# Shaping a nanobody against a winged helix-turn-helix regulator

A phenylalanine projects from a helix of the target, a winged helix-turn-helix transcriptional regulator, and the starting nanobody meets it with CDR1, CDR3 and the framework at once. The same helix presents an isoleucine and a tyrosine, with charged residues bordering this hydrophobic patch. All structures here come from models, and all effects on binding are predicted by scoring those models, not measured.

Target sequence: MIDVMGQDKLTEKIIKLLREDPGQSVKELARKLGVNRIFLSGYLKALESQGYIRSKQIGPARVYFNSDRGRGRT

Starting nanobody: EVQLVESGGGVVQPGGSLRLSCAASGFSISNKVLYWYRQAAGIERELIASIPVYGNTEYVDSVKGRFTISRDNSENTMYLQMNSLRAEDTGLYYCAALDLNRRLGRILIYWGQGTLVTVSS

Co-folded model of the target and the binder:
């Protein structure tokens, strides 16, 4: 009853995309990753709730950024 | 042991309603993203609704306005209220929970076994 969605490949791809181009929307990320937008929306919110990414509402779009927790720390 | 168990499926006429339940054991749903999927015969499993850890529920267009996903953290149970059912809603309905265990570098999806919904005239 447990499906492992490949180790942190999806998370690693998200972090890489946001490093290369900060401030992407869920629609942009879903298109680049080839994943369902509704699934990814929940995924991103889970990552944000755990402090690995952050977001801002800009007009009608919510855009995402890597956070300090998702980057190196001392 | 981690388990999700769906219930509440059955046979219903078009225009009818059903409420599906998804009871979790072995983990708490309170910090998980929860999903409903469905699968009609000969078709890939389709994500139809989500309730994220925060923010708004989301739905595919084909069920929006008719289906409502909800959770009751105190009962460790998620629900899908299905109204105005149509023949094309017939299928096996699965609940799923996304667990991001970033400390272990793993992403887990827990799946239920499914509950059958048949909409027939």
């Amino acid at each position: 009853m447990i499906d492992v969605m490949g180790q942190d490949k999806l998370t690693e791809k998200i972090i890489k995309l946001l490093r290369e181009d900060p401030g992407q929307s869920v629609k942009e990320l879903a298109r680049k990753l080839g994943v369902n937008r509704i699934f990814l929306s929940g995924y991103l919110k889970a990552l944000e709730s755990q402090g690995y990414i952050r977001s801002k509402q800009i007009g009608p779009a919510r855009v995402y950024f890597n956070s300090d927790r998702g980057r190196g720390r001392t | 042991e981690v388990q999700l168990v769906e219930s509440g499926g059955g046979v219903v006429q078009p225009g009818g309603s059903l409420r599906l339940s998804c009871a979790a054991s072995g983990f708490s749903i309170s910090n998980k993203v929860l999903y409903w999927y469905r699968q009609a015969a000969g078709i890939e499993r389709e994500l139809i609704a989500s309730i994220p850890v925060y923010g708004n529920t989301e739905y595919v267009d084909s069920v929006k306005g008719r289906f409502t996903i909800s959770r009751d953290n105190s009962e460790n149970t998620m629900y899908l209220q299905m109204n105005s059912l149509r023949a094309e809603d017939t299928g096996l309905y699965y609940c799923a929970a996304l667990d991001l265990n970033r400390r272990l570098g793993r992403i887990l999806i827990y799946w239920g076994q499914g509950t059958l919904v048949t909409v027939s005239s």

Numbering is sequential along each chain and follows no antibody convention. At the start, binder Tyr35, Leu47 and Ile109 surround the phenylalanine, target Phe39, while binder Leu98, Leu100 and Ile107 cover target Tyr43. In CDR2, Tyr54 hydrogen-bonds to target Glu48, and Glu58 engages target Arg37 and Ser41.

Each design is compared with the parent sequence, meaning the best so far. Its swaps are carried forward only if it ranks higher.

## 1. L100V/L108T

The pair L100V/L108T is predicted to boost binding, and this design becomes the parent sequence. Binder Leu100 lay against target Tyr43, Ala46 and Leu47, with a backbone hydrogen bond to Gln50; valine simply rests on Ala46 and Gln50. Threonine gives up most of binder Leu108's contact with target Ile2 and Val4. Elsewhere, binder Ile107 loses a backbone bond to target Met5, while binder Arg106 gains a salt bridge to target Asp8, which may help offset the losses.

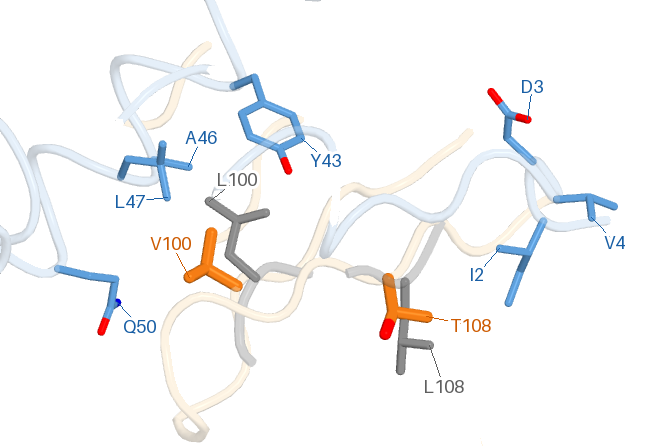
L100V/L108T near target Ile2, Val4, Ala46 and Gln50, with old side chains gray, new ones orange and target residues blue. These views use one predicted model apiece and draw its polar contacts as dashes; the text goes by what most predictions agree on, which may be fewer bonds.

## 2. Y35W/L98Y/G105A

With Y35W/L98Y/G105A, the design is far inferior by the score and cannot be placed reliably on the target. Binder Tyr35 and Leu98 both met target Phe39, and the backbone of binder Gly105 bonded to target Thr11 and Tyr52. Every swap adds bulk, so crowding is plausible, though none can be singled out.

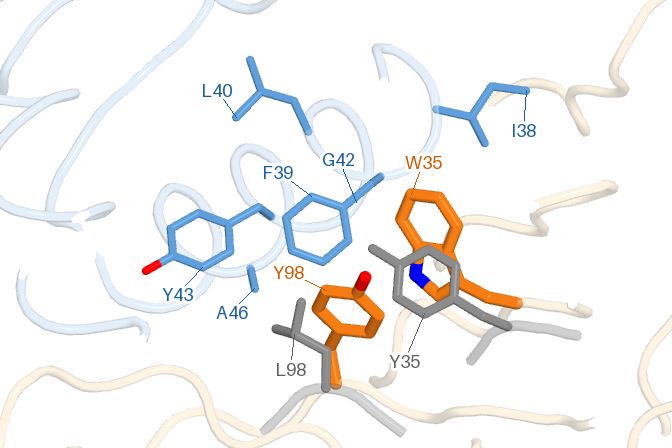
Y35W/L98Y beside target Phe39, Gly42 and Tyr43.

## 3. S50V/Y59M

S50V/Y59M is expected to enhance affinity, and both swaps are kept. Valine settles against target Ile38, which serine only grazed, pairing two hydrophobic side chains. Methionine stays as peripheral as tyrosine was. Farther away, binder Arg102 gains hydrogen bonds to target Gln50 and the Gly51 backbone, while binder Arg106 loses its salt bridge, so the benefit need not be local.

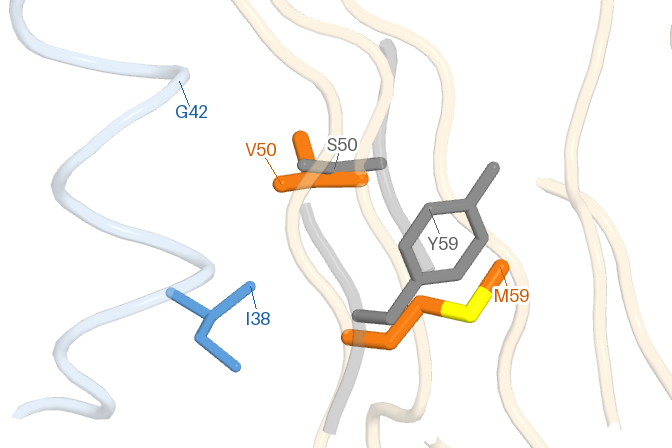
S50V/Y59M with target Ile38 and Gly42.

## 4. N101R/R103G/T108S

A large drop in affinity is expected from N101R/R103G/T108S. None of these positions holds the target firmly before or after. The cost may be indirect: binder Arg102, flanked by two of the swaps, loses its bonds to target Gln50 and Gly51. A restored salt bridge from binder Arg106 to target Asp8 does not compensate.

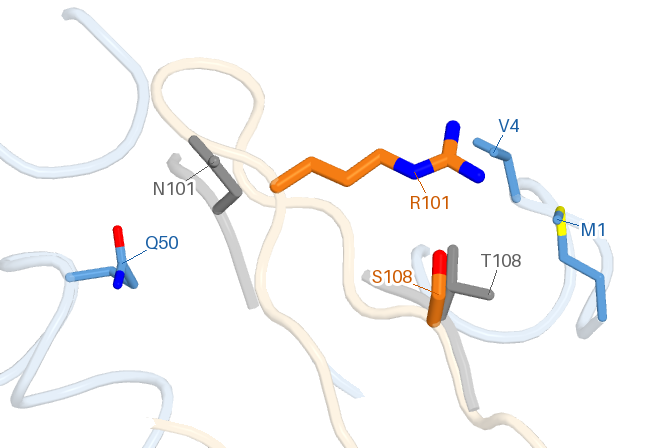
N101R/T108S with target Met1, Val4 and Gln50.

## 5. Y54F/L98I/Y110F

Y54F/L98I/Y110F is predicted to diminish binding sharply, and no dependable complex emerges. Phenylalanine lacks the hydroxyl that binder Tyr54 can offer target Glu48, and isoleucine moves the branch point of a side chain that fitted against target Tyr43. Either could matter, whereas binder Tyr110 had no stable contact to lose.

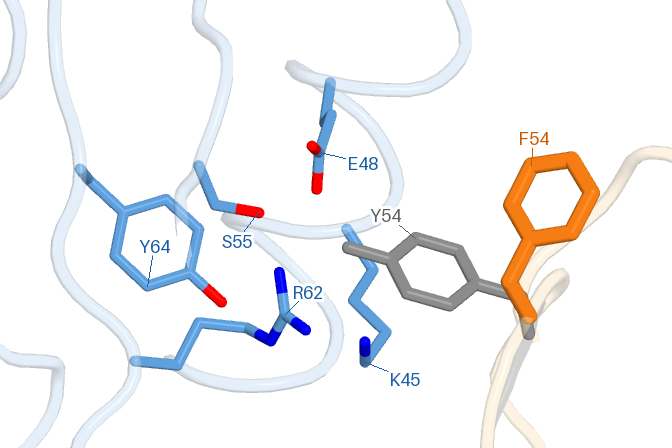
Y54F near target Lys45 and Glu48.

## 6. L98K/R102F

By the score, L98K/R102F is much inferior, and its binding geometry is uncertain. Lysine brings a charge to where leucine covered target Tyr43. Phenylalanine cannot reproduce the hydrogen bond from the arginine side chain to the backbone of target Gly51. Both are plausible costs.

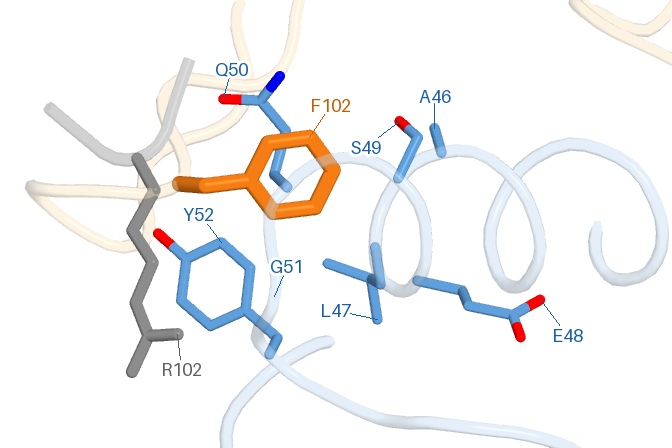
R102F laid onto the parent sequence's pose, near target Gln50, Gly51 and Tyr52.

## 7. V50S/V53F/I109L

The design carrying V50S/V53F/I109L is superior by the score and becomes the parent sequence. Binder Val53 touched target Lys45, whereas phenylalanine lies across Ala46 and Ser49, small residues that plausibly leave room for a ring. Binder Leu109 keeps the contact with target Phe39 but drops Gln7, and the return to serine loosens the contact with target Ile38. The ring is an attractive explanation, but its effect is not isolated.

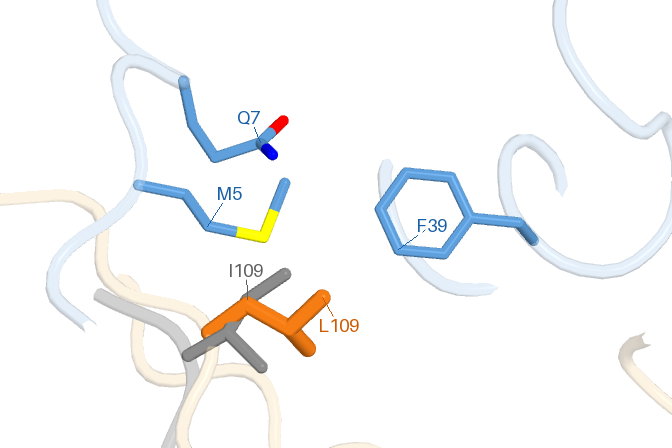
I109L among target Met5, Gln7 and Phe39.

## 8. Y54Q/R102L

Y54Q/R102L is expected to reduce affinity. Glutamine hardly reaches target Lys45 and loses tyrosine's bond to Glu48. Leucine still lies against target Gln50 and Tyr52 and adds Arg69, but forfeits arginine's hydrogen bonds and its salt bridge to target Asp68. Packing alone seems a poor substitute for these polar links.

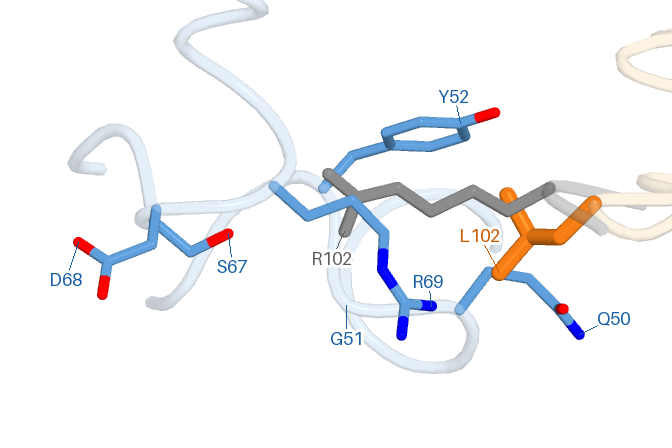
R102L near target Gln50, Tyr52, Asp68 and Arg69.

## 9. Y35K/I107V/Y110V

Predicted binding diminishes greatly with Y35K/I107V/Y110V, which yields no trustworthy pose. Lysine removes the ring that met target Phe39, and valine shortens binder Ile107, which spanned target Gln7, Thr11 and Tyr43. Binder Tyr110 was marginal, making the other two swaps likelier causes.

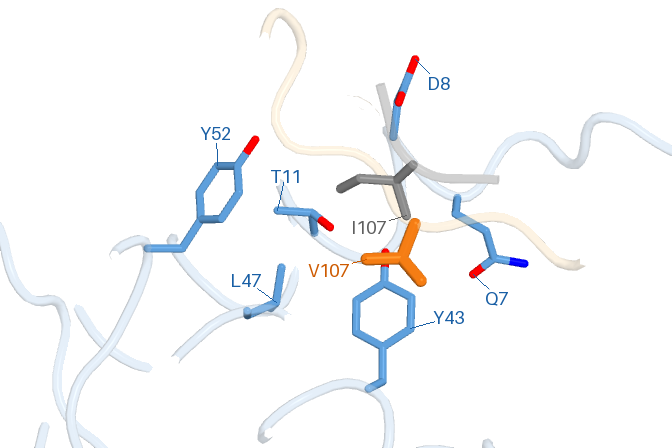
I107V superimposed on the parent sequence's pose, with target Gln7, Thr11 and Tyr43.

## 10. G55H/L98Y

G55H/L98Y is expected to reduce affinity substantially, and the model settles on no convincing arrangement. Binder Gly55 only skimmed target Lys45, but glycine permits backbone shapes that histidine may resist. Tyrosine may also be too large for leucine's place beside target Tyr43.

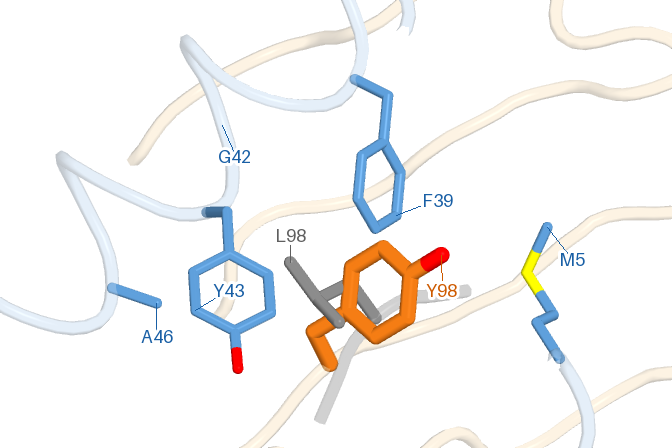
L98Y near target Phe39, Gly42 and Tyr43.

## 11. L98E/I107Y

The combination L98E/I107Y is far inferior by the score, with no reliable placement. Both original side chains leaned on target Tyr43. Burying a carboxylate there is probably costly, and an added aromatic ring may not fit alongside it.

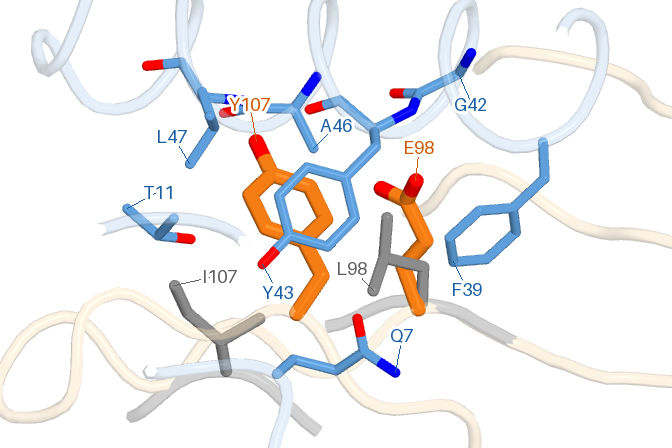
L98E/I107Y laid onto the parent sequence's pose, around target Thr11, Phe39 and Tyr43.

## 12. P52W/Y54W

P52W/Y54W is predicted to diminish binding severely. Binder Trp52 extends proline's contact with target Lys45 to Ser41 and Gly42, but binder Trp54 finds no lasting partner, abandoning target Lys45 and Glu48. Binder Glu58 also loses its bond to target Ser41. The added bulk appears to come at the expense of hydrogen bonds.

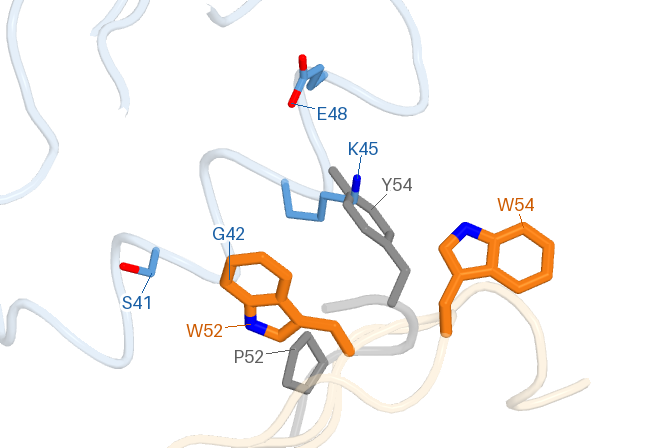
P52W/Y54W along target Ser41, Gly42, Lys45 and Glu48.

## 13. E58V/R106F

Affinity is expected to fall steeply with E58V/R106F. Valine preserves the contact with target Ile38, but without a carboxylate it loses the salt bridge to Arg37 and the bond to Ser41. Phenylalanine, replacing an unengaged arginine, merely brushes target Gly6 through Asp8. Binder Arg102 also lets go of target Gln50 and Gly51.

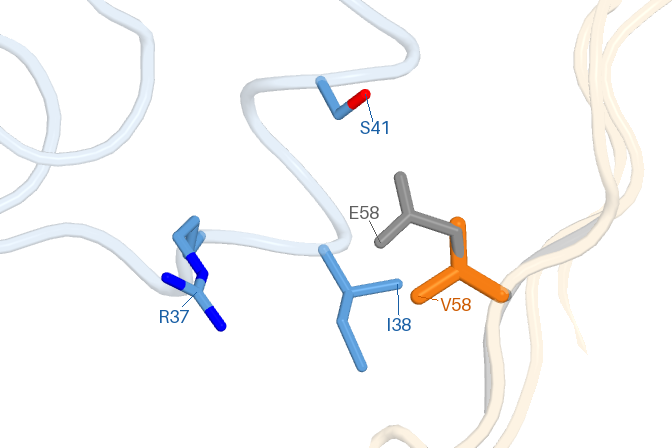
E58V beside target Arg37, Ile38 and Ser41.

## 14. Y35V/I107W/T108F

Y35V/I107W/T108F makes the design markedly inferior by the score. Valine loses tyrosine's packing and hydrogen bond with target Phe39, and the nanobody shifts. Binder Trp107 now reaches target Gly6, Leu10 and Phe39 as well as Tyr43, while binder Phe108 scarcely meets target Val4, threonine's former partner. Tryptophan's new contacts may reflect displacement more than a better fit.

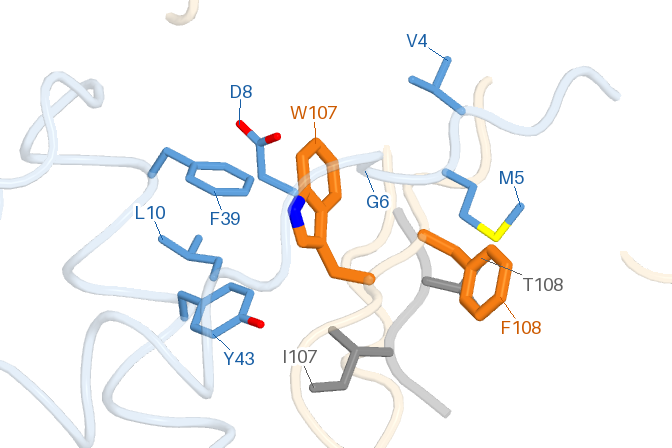
I107W/T108F with target Val4, Gly6, Leu10, Phe39 and Tyr43.

## 15. F53L/N101R

The swaps F53L/N101R are expected to reduce affinity greatly. Leucine retains target Ala46 but not Ser49, consistent with a ring covering this surface better. Arginine, like asparagine, only grazes target Gln50. Its neighbor, binder Arg102, loses its bond to target Gly51, as in design 4, along with its packing against Tyr52.

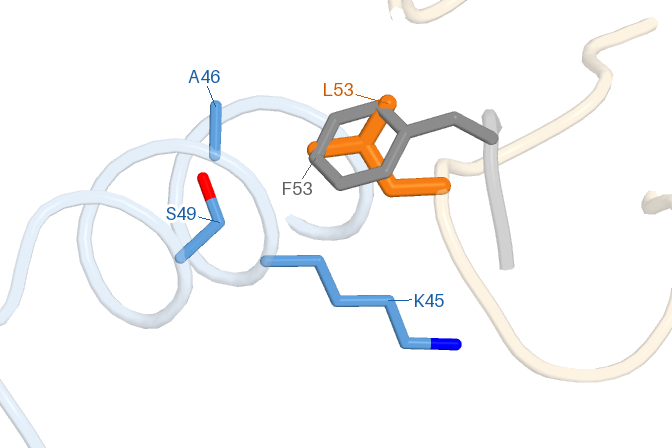
F53L near target Lys45, Ala46 and Ser49.

## 16. E58D/N101I/L109T

For E58D/N101I/L109T, the prediction is much diminished binding. Aspartate keeps the salt bridge to target Arg37 but misses Ser41, presumably because it is shorter. Binder Thr109 trades packing against target Phe39 for a hydrogen bond to Gln7. Binder Ile101 makes no stable contact, and the adjacent Arg102 again loses its hydrogen bonds.

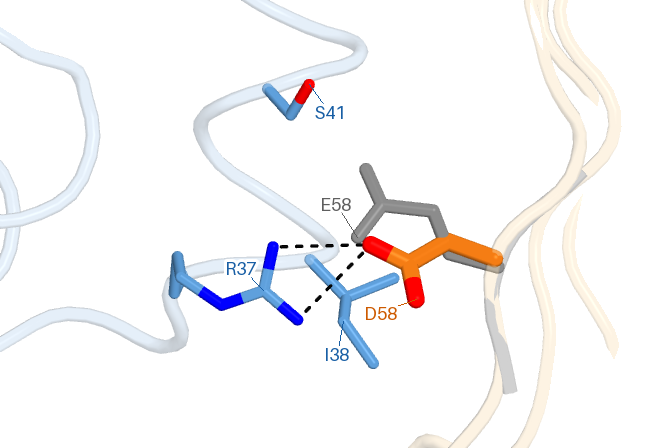
E58D with target Arg37, Ile38 and Ser41.

## 17. V100K/I107N

V100K/I107N is far inferior to the parent sequence by the score and gives no credible bound structure. Valine sat against target Ala46, Gln50 and Tyr52, and isoleucine against Gln7, Thr11 and Tyr43. Charged or polar replacements probably shed water here without finding adequate partners.

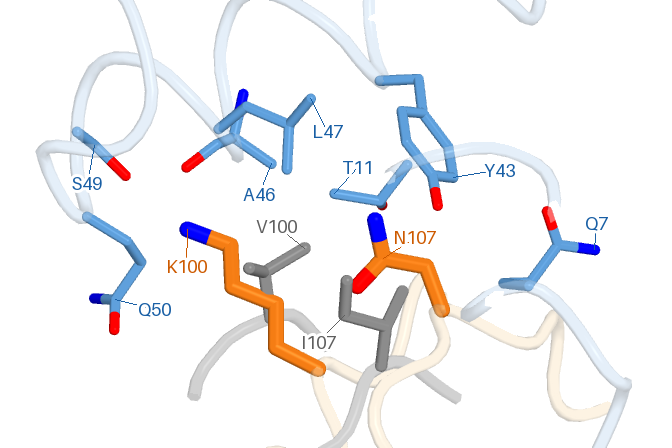
V100K/I107N overlaid on the parent sequence's pose, with target Thr11, Tyr43, Ala46 and Gln50.

## 18. E58M/V100L/G105R

E58M/V100L/G105R is predicted to diminish binding by a wide margin. Binder Leu100 regains target Tyr43 and Leu47, and binder Arg105 forms a salt bridge to target Glu12 that glycine could not. Methionine, however, keeps only target Ile38, losing Arg37 and Ser41, and binder Arg102 loses its bond to target Gly51. These losses may outweigh the gains.

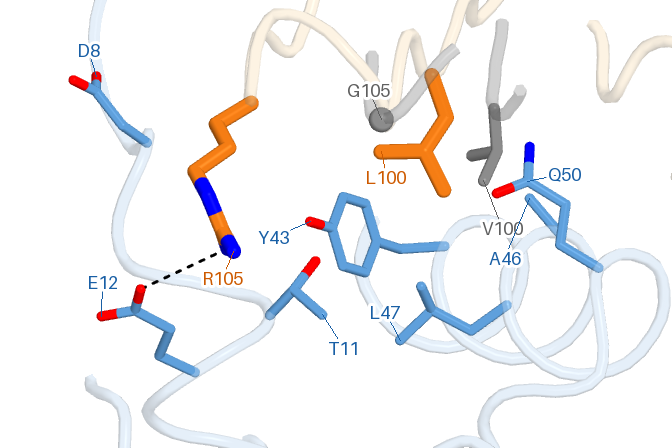
V100L/G105R with target Glu12, Tyr43, Ala46 and Leu47.

## 19. I107L/L109H

A strong reduction in affinity is expected for I107L/L109H. Leucine holds target Tyr43 but misses Gln7 and Thr11, which isoleucine reached. Histidine still meets target Phe39, though with a more polar ring. Binder Glu58 and Arg102 both lose hydrogen bonds, suggesting that changes in local fit spread across the interface.

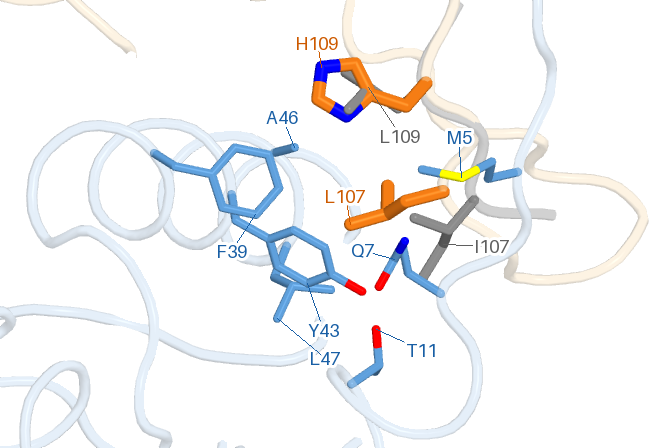
I107L/L109H among target Gln7, Thr11, Phe39 and Tyr43.

## What this target wants from a binder

Design 7 is the best overall and is far superior to the start by the score. It carries V53F/Y59M/L100V/L108T/I109L, with position 50 back at serine, and its interface is modelled with confidence.

Final nanobody: EVQLVESGGGVVQPGGSLRLSCAASGFSISNKVLYWYRQAAGIERELIASIPFYGNTEMVDSVKGRFTISRDNSENTMYLQMNSLRAEDTGLYYCAALDVNRRLGRITLYWGQGTLVTVSS

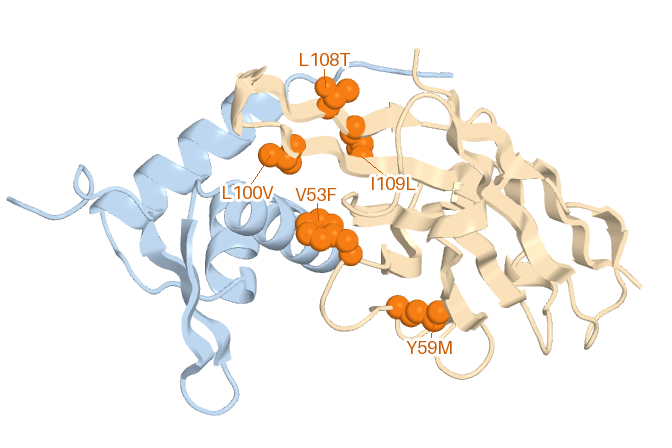
The whole final complex, with the target pale blue, the binder pale orange and side chains that differ from the start as orange spheres.

Because swaps always come in groups, preferences at single positions are inferences. At the center, the predictions favor closely fitted, largely hydrophobic side chains: binder Tyr35, Leu47 and Leu109 around target Phe39, and binder Leu98 and Ile107 against target Tyr43. Nearby, they favor a compact aliphatic residue at binder position 100 and an aromatic ring at 53, both meeting target Ala46.

At the rim, they favor polar groups with sufficient reach. Binder Glu58 spans target Arg37 and Ser41, binder Tyr54 bonds to target Glu48, and binder Arg102 links target Gln50, Gly51 and Asp68.

The predictions argue against adding charge or bulk at the center, removing those polar groups, or altering binder Asn101 beside Arg102. Even exchanging leucine and isoleucine at binder positions 98 and 107 calls for caution, and new peripheral contacts are unlikely to repay the loss of established ones.